Minibinder variants against Bacillota glyoxal reductase

The target is glyoxal reductase from Bacillota, or possibly one domain of it.

Target sequence: MKLNLESTVQLNNGVDMPRLGLGVWRSDNATASQSVRWALKHGYKAIDTAKQYGNEAGVGDGLTKGLAENGLKRDDVFLTTKIFNGDQGYDSTIAAFEGQLKRLQTTYVDLVLIHWPVTDKYNETWRALEDLYRAGKIRAIGVSNFDIQRLRDLMKHASIKPVINQMEFNPLEQETDIKDYCNRHNIQLEAWSPLGHGDALKNPQIKKIADKYGKTTAQVIIRWELQRGINTIPKSTHEEFIKENANVYDFSLTDDDMNLMNSLNLDKRSIWYGDFQWSGNPDGGVDTVDQWEK

Starting binder sequence: METFEEKLDRLRRMLQQVREEGDEDLLAEARALQEELAAEHERAERAAAGRDRSESEEERALDTRLDLVTMANMLAAYARRIRRAR

The predicted pose of the binder on its target:
């Protein structure tokens, strides 16, 4: 497979999206700003944030400085953000997005996701995103954490197909049914928590593969996701790990390596809400993200 | 005779080529094909109305309709880009 840091996938609306990006979940503004600058310095061309993270201003600061420091233009970088639960609804999405543009220091965003499918709200949220897309303020619109039933429902009411579904995807949770559904509908899958919150990083079978290639378990997992056709956004707040996470293009996993990695699936989600009827505190950082009910 | 699916695949290839080359004549051909396919799909959907279809057949028909709308939007965007380049 001929992959490099500049590799893209063409989304179903014709927009090209980098396969690897930087995630900034759980970073404050100062940390996010620095992480973005390091990522751009080391060749990353995609940054993923969200209103819920509370760090869009830091990402905007880091992007502005990092573009200047590296001789890049805004359209050289693919920027993703998300509409959180408390902002869902037609008018509230429009208003929230205007604030997000200001914090991100940009007049447009490359991708906006519905962060979670809030019951009775996500179709109106999607209508707002469709209008922002038609207005040229968003280059692509997608979803996150939509199961098959909610994807079906969204598409029944939609005028524009989602380009992406961002889901928890790592060696212990491989989203088999949702991945197959998205592939059949030409919806790209993107991994959040690609390194699996530590358990996958400690897996002795993955370590054995890593030793074979002289790589870390993180590098093997990232390479595996790329070879699975999954976009990935690993997070780090340290320059050395931002570099390490991008150093995944000088080896390839064999079919036997891939079969071993694929066999690790436990269908074990770390976070899943049982009903998306949460009306939410719009501040987002204190809700039931850690709670699990199906 | 080219099937609906073969025409759709050809349209996808034409879209990619218009994007890469900016050929105005090819753009016009792609727009005509997109309009032909959209009309053909709409007629097929009307003819299927009220008949029993599996869930997967209904999903495919919906997916096809959304894809054709997306391709029309892409072609309009490519037309604007070509005009700006002059």
């Amino acid at each position: 497979m001929k992959l490099n840091l500049e590799s893209t996938v063409q989304l179903n609306n014709g927009v090209d999206m980098p396969r690897l990006g930087l995630g900034v979940w759980r970073s404050d503004n100062a940390t996010a700003s620095q992480s973005v600058r390091w990522a751009l310095k080391h060749g990353y061309k995609a940054i993923d944030t969200a209103k819920q993270y509370g760090n869009e201003a830091g990402v905007g600061d880091g992007l502005t400085k990092g573009l200047a420091e590296n001789g890049l233009k805004r359209d050289d970088v693919f920027l993703t953000t998300k509409i959180f639960n408390g902002d869902q609804g037609y008018d509230s999405t429009i208003a929230a997005f205007e604030g997000q543009l200001k914090r991100l220091q940009t007049t447009y965003v490359d991708l906006v996701l519905i962060h979670w499918p809030v019951t009775d709200k996500y179709n109106e949220t999607w209508r707002a995103l469709e209008d922002l897309y038609r207005a040229g303020k968003i280059r692509a619109i997608g979803v996150s954490n939509f199961d098959i039933q909610r994807l079906r429902d969204l598409m029944k009411h939609a005028s524009i197909k989602p380009v992406i579904n961002q889901m928890e995807f790592n060696p212990l949770e491989q989203e088999t049914d949702i991945k197959d559904y998205c592939n059949r509908h030409n919806i790209q899958l993107e991994a959040w928590s690609p390194l699996g919150h530590g358990d996958a990083l400690k897996n002795p079978q993955i370590k054995k593969i890593a030793d074979k290639y002289g790589k870390t378990t993180a590098q093997v997992i990232i390479r595996w996701e790329l070879q699975r056709g999954i976009n990935t956004i690993p997070k780090s707040t340290h320059e050395e790990f931002i570099k390490e996470n991008a150093n995944v293009y000088d080896f390839s996993l064999t079919d036997d390596d891939m079969n071993l990695m694929n066999s690790l699936n436990l269908d074990k989600r770390s976070i899943w809400y049982g009903d998306f009827q949460w009306s939410g505190n719009p501040d987002g950082g204190v809700d039931t993200v850690d709670q699990w009910e199906k | 005779m080219e099937t609906f699916e073969e025409k759709l695949d050809r349209l996808r290839r034409m879209l990619q080529q218009v994007r890469e080359e900016g050929d105005e004549d090819l753009l016009a051909e792609a727009r005509a094909l997109q309009e032909e396919l959209a009309a053909e799909h709409e007629r097929a959907e009307r003819a299927a109305a009220g008949r029993d279809r599996s869930e997967s057949e209904e999903e495919r028909a919906l997916d096809t309709r959304l894809d054709l709308v997306t391709m029309a939007n892409m072609l309009a965007a490519y037309a604007r880009r070509i005009r700006r380049a002059r």

All structures and binding effects described here come from computation, and only experiments could confirm them.

The first variant puts asparagine in place of Ala77, on the binder's third helix, and is level with the starting design by the score. The alanine has no steady contact with the target, and the asparagine only grazes target Tyr133. Binder Asn73 also settles against that ring, but with no clear benefit, so the starting design remains the incumbent.

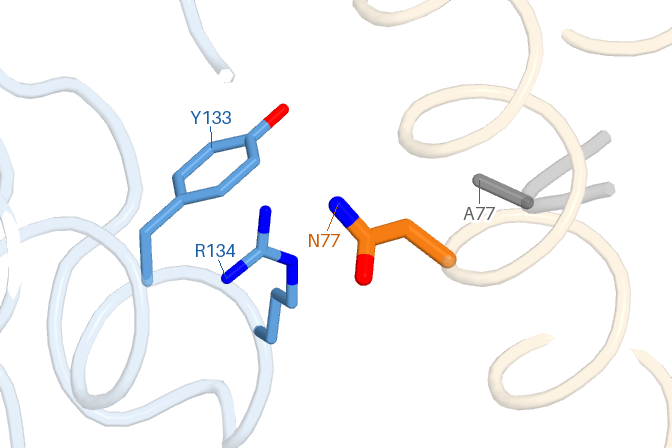
Asparagine in place of Ala77 near target Tyr133 and Arg134, with the old side chain in gray, the new one in orange and target residues in blue. Each close-up shows one of several predicted models, with close polar atoms joined by dashes; only those that persist from model to model count as bonds in the text.

Histidine in place of Asn73, together with asparagine in place of Ala77, is predicted to strengthen binding greatly. Where Asn73 has no steady partner, the histidine lies against target Asn13, Tyr133 and Ile160 and hydrogen bonds to Tyr133. Binder Asn77 now bonds to the backbone of target Asn13 and rests on Gly14. Binder Met74 gains a backbone-to-backbone bond with that same Asn13, and binder Thr70 reaches target Lys161, although binder Asp63 lets go of target His185. Since Asn77 alone makes little difference, the gain probably comes from the histidine or from the two working together. Both substitutions are carried forward.

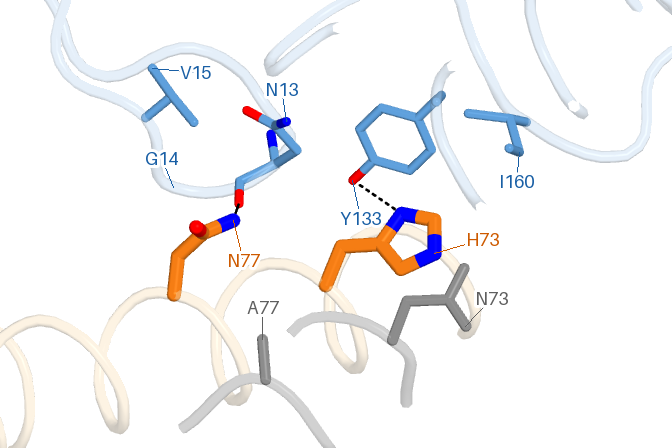
Histidine in place of Asn73 and asparagine in place of Ala77, with target Asn13, Gly14, Tyr133 and Ile160.

With serine in place of Thr70, aspartate in place of His73 and leucine in place of Tyr78, the modelled interface improves. The aspartate keeps the contacts with target Asn13 and Tyr133, including the hydrogen bond, and trades Ile160 for a salt bridge with positively charged Arg134. The smaller serine still touches target Asn12 but no longer Lys161, while binder Asp63 engages target Lys161 and His185. The leucine loses the tyrosine's hold on target Gln10, and binder Arg19 loses its hydrogen bond there too. This variant cannot separate the three effects, and all three substitutions enter the incumbent.

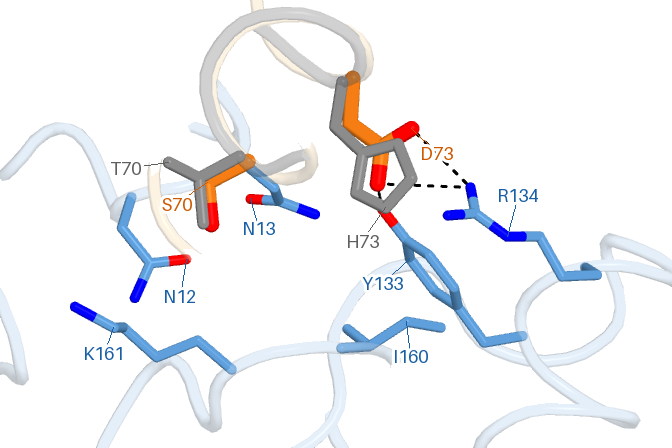
Aspartate in place of His73 and serine in place of Thr70, with target Asn12, Tyr133, Arg134 and Lys161.

Restoring histidine in place of Asp73 leaves predicted binding about the same. The ring recovers target Ile160 and gives up the salt bridge to Arg134, apparently an even exchange. This suggests that the aspartate alone does not account for the preceding gain. The incumbent keeps Asp73.

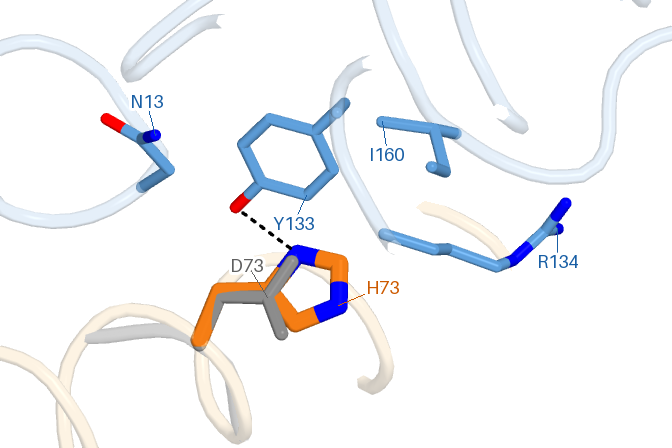
Histidine in place of Asp73, with target Asn13, Tyr133, Arg134 and Ile160.

A variant with aspartate in place of Glu59, isoleucine in place of Leu62 and histidine in place of Ser70 is far inferior by the score. The shorter acid keeps its salt bridge with target Arg152 but loses a hydrogen bond to Tyr181, and the isoleucine touches target Met155 as well as Lys156. The histidine sits on target Asn13 rather than Asn12, and binder Asp73 loses its own contact with Asn13, which may indicate crowding. Binder Arg19 also parts from target Gln10 and Asp16. New polar contacts from binder Glu55 and Arg65 do not make up the difference. No single substitution can be blamed, and none is kept.

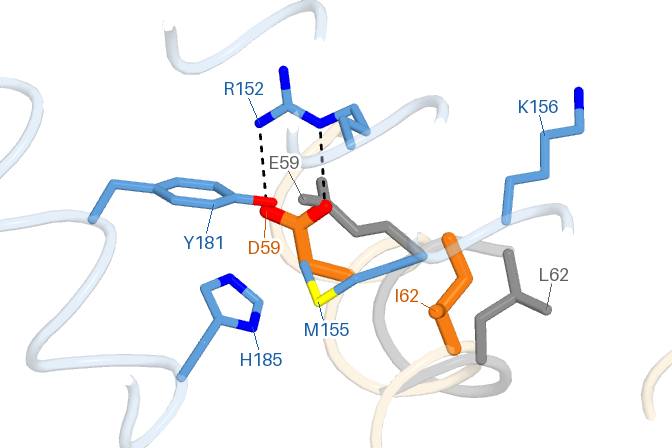
Aspartate in place of Glu59 and isoleucine in place of Leu62, with target Arg152, Met155, Lys156 and Tyr181.

Arginine in place of Glu59, glutamate in place of Leu66 and asparagine in place of Asp67 are together predicted to weaken binding severely. The variant cannot be placed reliably on the target, so only the old contacts offer clues. In the incumbent, Glu59 and Asp67 pair with target Arg152 and Lys161, and Leu66 nestles among target Met155, Ser159, Ile160 and Lys161. Reversing one charge, removing another and putting an acid where a hydrophobic side chain fits could each do harm. The incumbent stands.

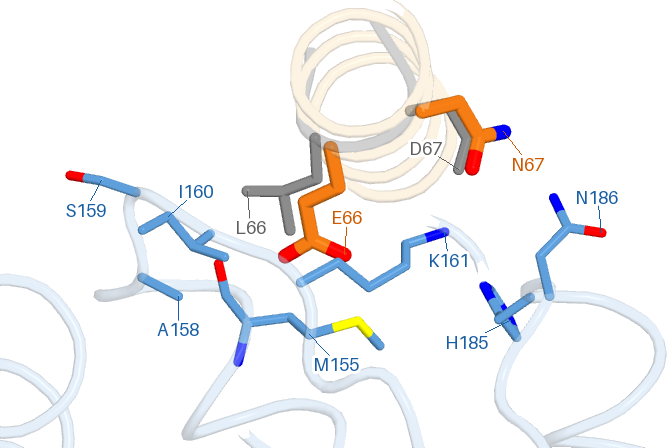
Glutamate in place of Leu66 and asparagine in place of Asp67, laid onto the incumbent's pose beside target Met155, Ser159, Ile160 and Lys161.

Restoring tyrosine in place of Leu78 gives a design that is superior by the score. Leucine finds no steady partner, whereas the longer, hydroxyl-bearing tyrosine lies against target Gln10 and hydrogen bonds to it. Binder Arg19 regains its bond to Gln10 as well. These gains seem to outweigh the loss of binder Met74's contact with Gln10 and of a salt bridge within the binder, between Arg84 and Asp75. This variant becomes the incumbent.

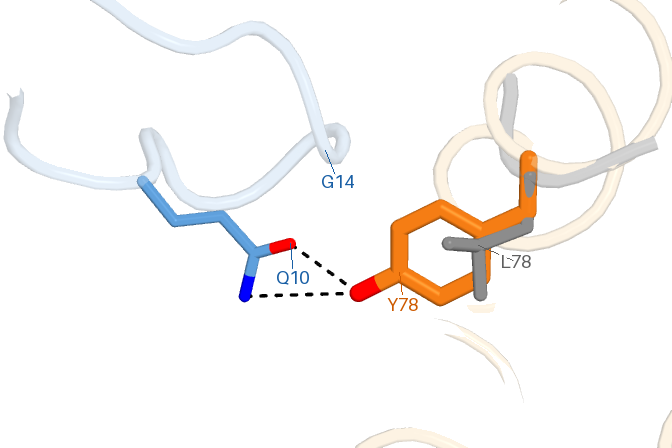
Tyrosine in place of Leu78, with target Gln10 and Gly14.

With isoleucine in place of Leu66, proline in place of Asp73 and aspartate in place of Arg84, the modelled interface deteriorates sharply. The binder shifts on the target, and the isoleucine touches target Ala158 instead of Met155. The proline rests on target Tyr133 and Ile160 but cannot supply the aspartate's hydrogen bond or salt bridge. Binder Asp63 loses its salt bridge with target Lys161, and binder Arg19 moves its hydrogen bond from target Gln10 to Gly14. Position 84 has no steady target contact in either form. The causes are entangled, and the variant is dropped.

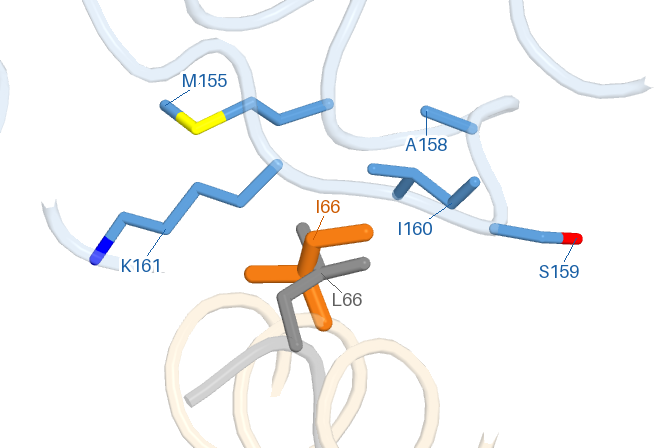
Isoleucine in place of Leu66, with target Met155, Ala158, Ser159, Ile160 and Lys161.

Proline in place of Asp73 with alanine in place of Arg84 is far inferior to the incumbent by the score. Position 84 again stays clear of the target, while the proline only brushes target Asn13 and Tyr133 and has no link to Arg134. Proline also lacks the backbone amide hydrogen that a helix relies on, making it the likelier cause, although it is not tested alone.

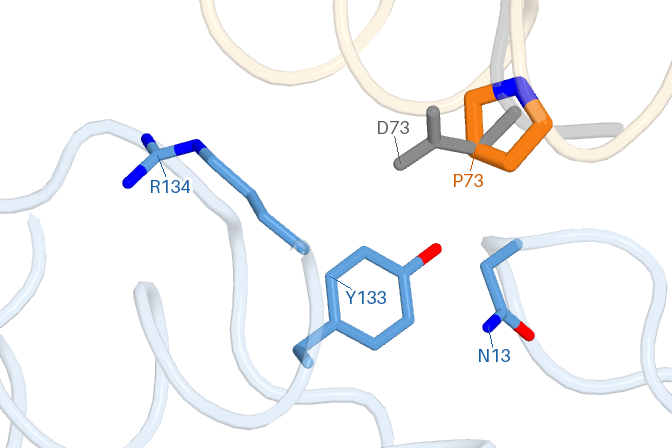
Proline in place of Asp73, with target Asn13, Tyr133 and Arg134.

Pairing histidine in place of Ser70 with threonine in place of Asn77 is predicted to weaken binding greatly. No dependable bound structure emerges, so the new contacts are unknown. In the incumbent, Ser70 touches target Asn12 and Asn77 bonds to the backbone of target Asn13. Both variants carrying His70 fare badly, hinting that space there is limited, but the branched threonine might also miss the backbone bond or suit the helix poorly.

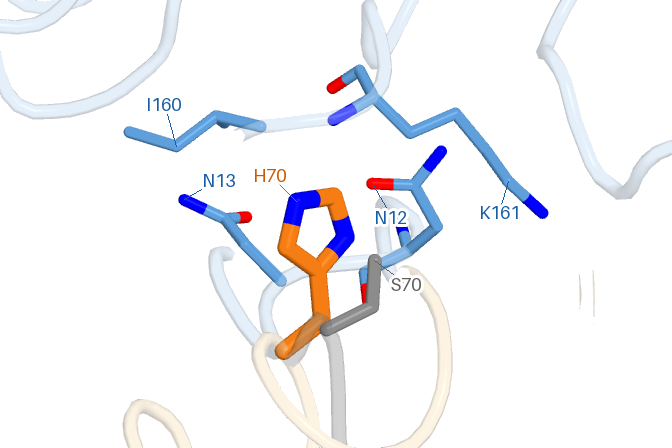
Histidine in place of Ser70, with target Asn12, Asn13, Ile160 and Lys161.

Phenylalanine in place of Leu62, histidine in place of Arg65 and asparagine in place of Asp73 make a variant that is inferior by the score. The phenylalanine adds contact with target Met155. The histidine, however, loses the arginine's hydrogen bond to the backbone of target Ala158 and scarcely reaches Ser159. The neutral asparagine stays against target Asn13 and Tyr133 without the hydrogen bond or salt bridge, and binder Asp63 disengages from target Lys161 and His185. The added packing appears not to repay these polar losses.

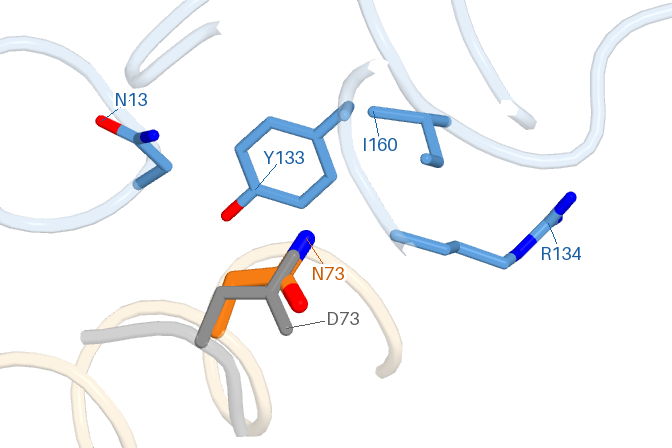
Asparagine in place of Asp73, with target Asn13, Tyr133, Arg134 and Ile160.

When the binder has glutamate in place of Asp67 and tryptophan in place of Val69, the modelled interface deteriorates markedly. Despite carrying the same charge, the longer glutamate fails to pair with target Lys161. The tryptophan leans on target Ser159, which the valine only skims, and binder Asp63 loses target Lys161 and His185. The lysine is thus left without either acidic partner, a plausible reason for the decline, whichever substitution brings it about.

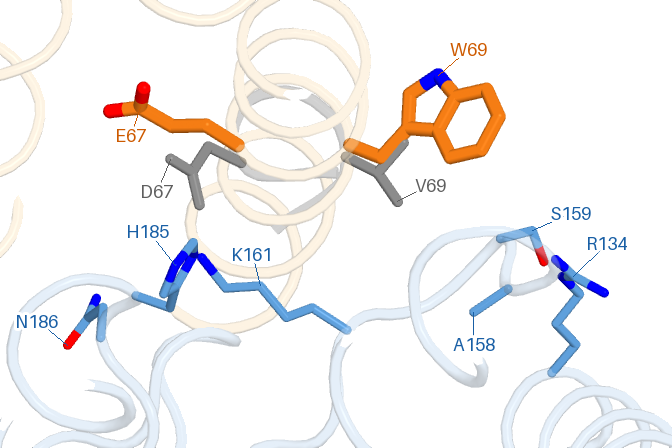
Tryptophan in place of Val69 and glutamate in place of Asp67, with target Arg134, Ser159, Lys161 and His185.

Serine in place of Leu66 is predicted to weaken binding by a wide margin. The leucine covers target Met155, Ser159, Ile160 and Lys161, while the small, polar serine makes only glancing contact with Lys161. Binder Asp63 again loses both its target partners. This single substitution suggests that Leu66 provides hydrophobic packing and also steadies the neighbouring polar contacts.

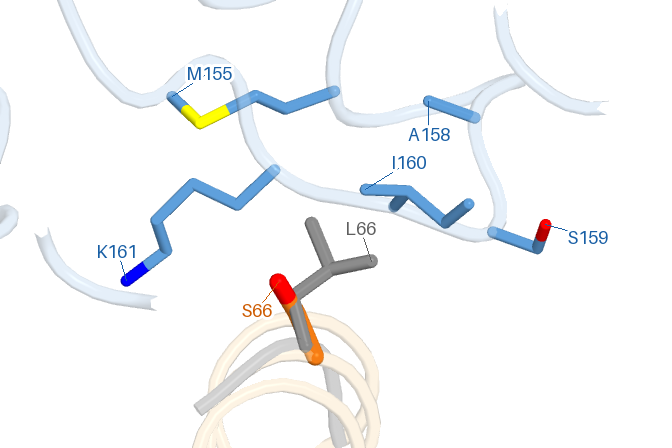
Serine in place of Leu66, with target Met155, Ser159, Ile160 and Lys161.

Glutamine in place of Met74 leaves the design essentially unchanged by the score. Like methionine, it lies along target Asn12, Asn13 and Gly14 and keeps the backbone-to-backbone bond with Asn13. It adds a hydrogen bond to the backbone of Asn12, whose value may be offset by the cost of taking an amide out of water. The incumbent keeps Met74.

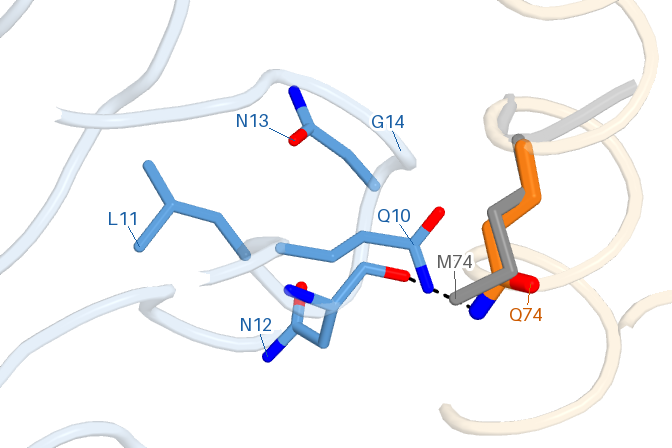
Glutamine in place of Met74, with target Gln10, Asn12, Asn13 and Gly14.

Combining asparagine in place of Asp73, glutamine in place of Met74 and alanine in place of Asn77 is predicted to weaken binding. Position 73 loses its hydrogen bond to target Tyr133 and its salt bridge with Arg134. The alanine touches target Gly14 but has no side-chain amide to bond to the backbone of Asn13. Binder Asp63 and Leu66 also lose their packing against target His185 and Ile160, respectively. Because Gln74 is neutral alone and makes similar contacts here, the other two substitutions are the more probable causes.

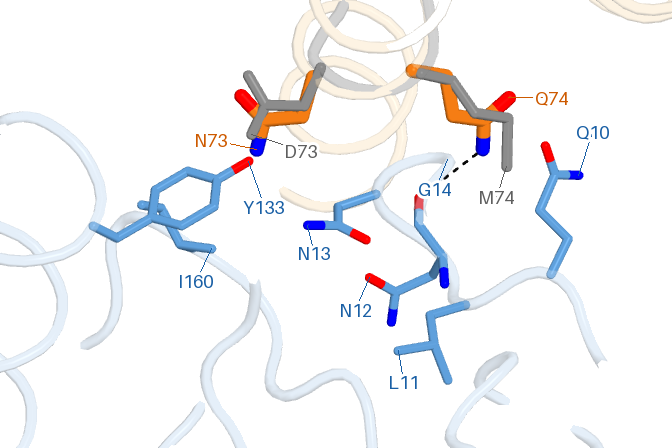
Glutamine in place of Met74 and asparagine in place of Asp73, with target Asn12, Asn13, Gly14 and Tyr133.

The best design overall is the incumbent obtained by restoring Tyr78. It differs from the start by serine in place of Thr70, aspartate in place of Asn73 and asparagine in place of Ala77. It is far superior to the start by the score, and its interface is predicted with confidence.

Final binder sequence: METFEEKLDRLRRMLQQVREEGDEDLLAEARALQEELAAEHERAERAAAGRDRSESEEERALDTRLDLVSMADMLANYARRIRRAR

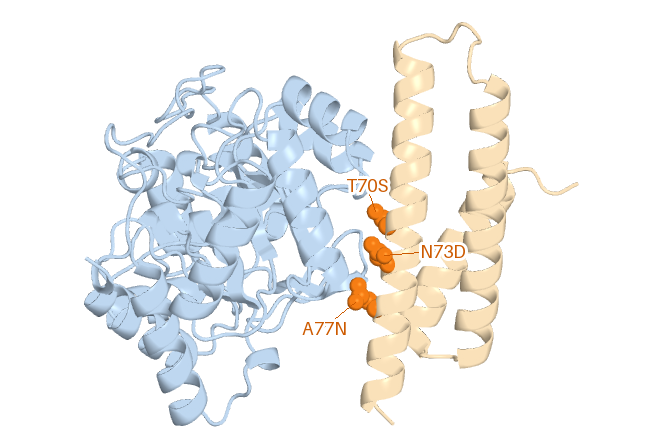
The whole final complex, with the target in pale blue, the binder in pale orange and the side chains that differ from the start as orange spheres.

The predictions favor a binder whose third helix carries a hydrophobic anchor among well-matched polar groups. Leucine at 66 is that anchor, against target Met155 and Ser159 to Lys161. Around it, binder Glu59 pairs with target Arg152, and binder Asp63 and Asp67 pair with target Lys161, although none of these acids is tested alone. Position 73 does best with aspartate or histidine, each of which hydrogen bonds to target Tyr133. Along the target stretch from Gln10 to Gly14, the favored binder residues are a small serine at 70, methionine or glutamine at 74, asparagine at 77 and tyrosine at 78, while binder Arg19 and Arg81 pair with nearby target Asp16.

The clearest things to avoid, on these predictions, are a small polar residue at 66 and leucine at 78. Evidence from combined substitutions also argues against proline or asparagine at 73, histidine at 70, and changes that strip target Lys161 of its acidic partners.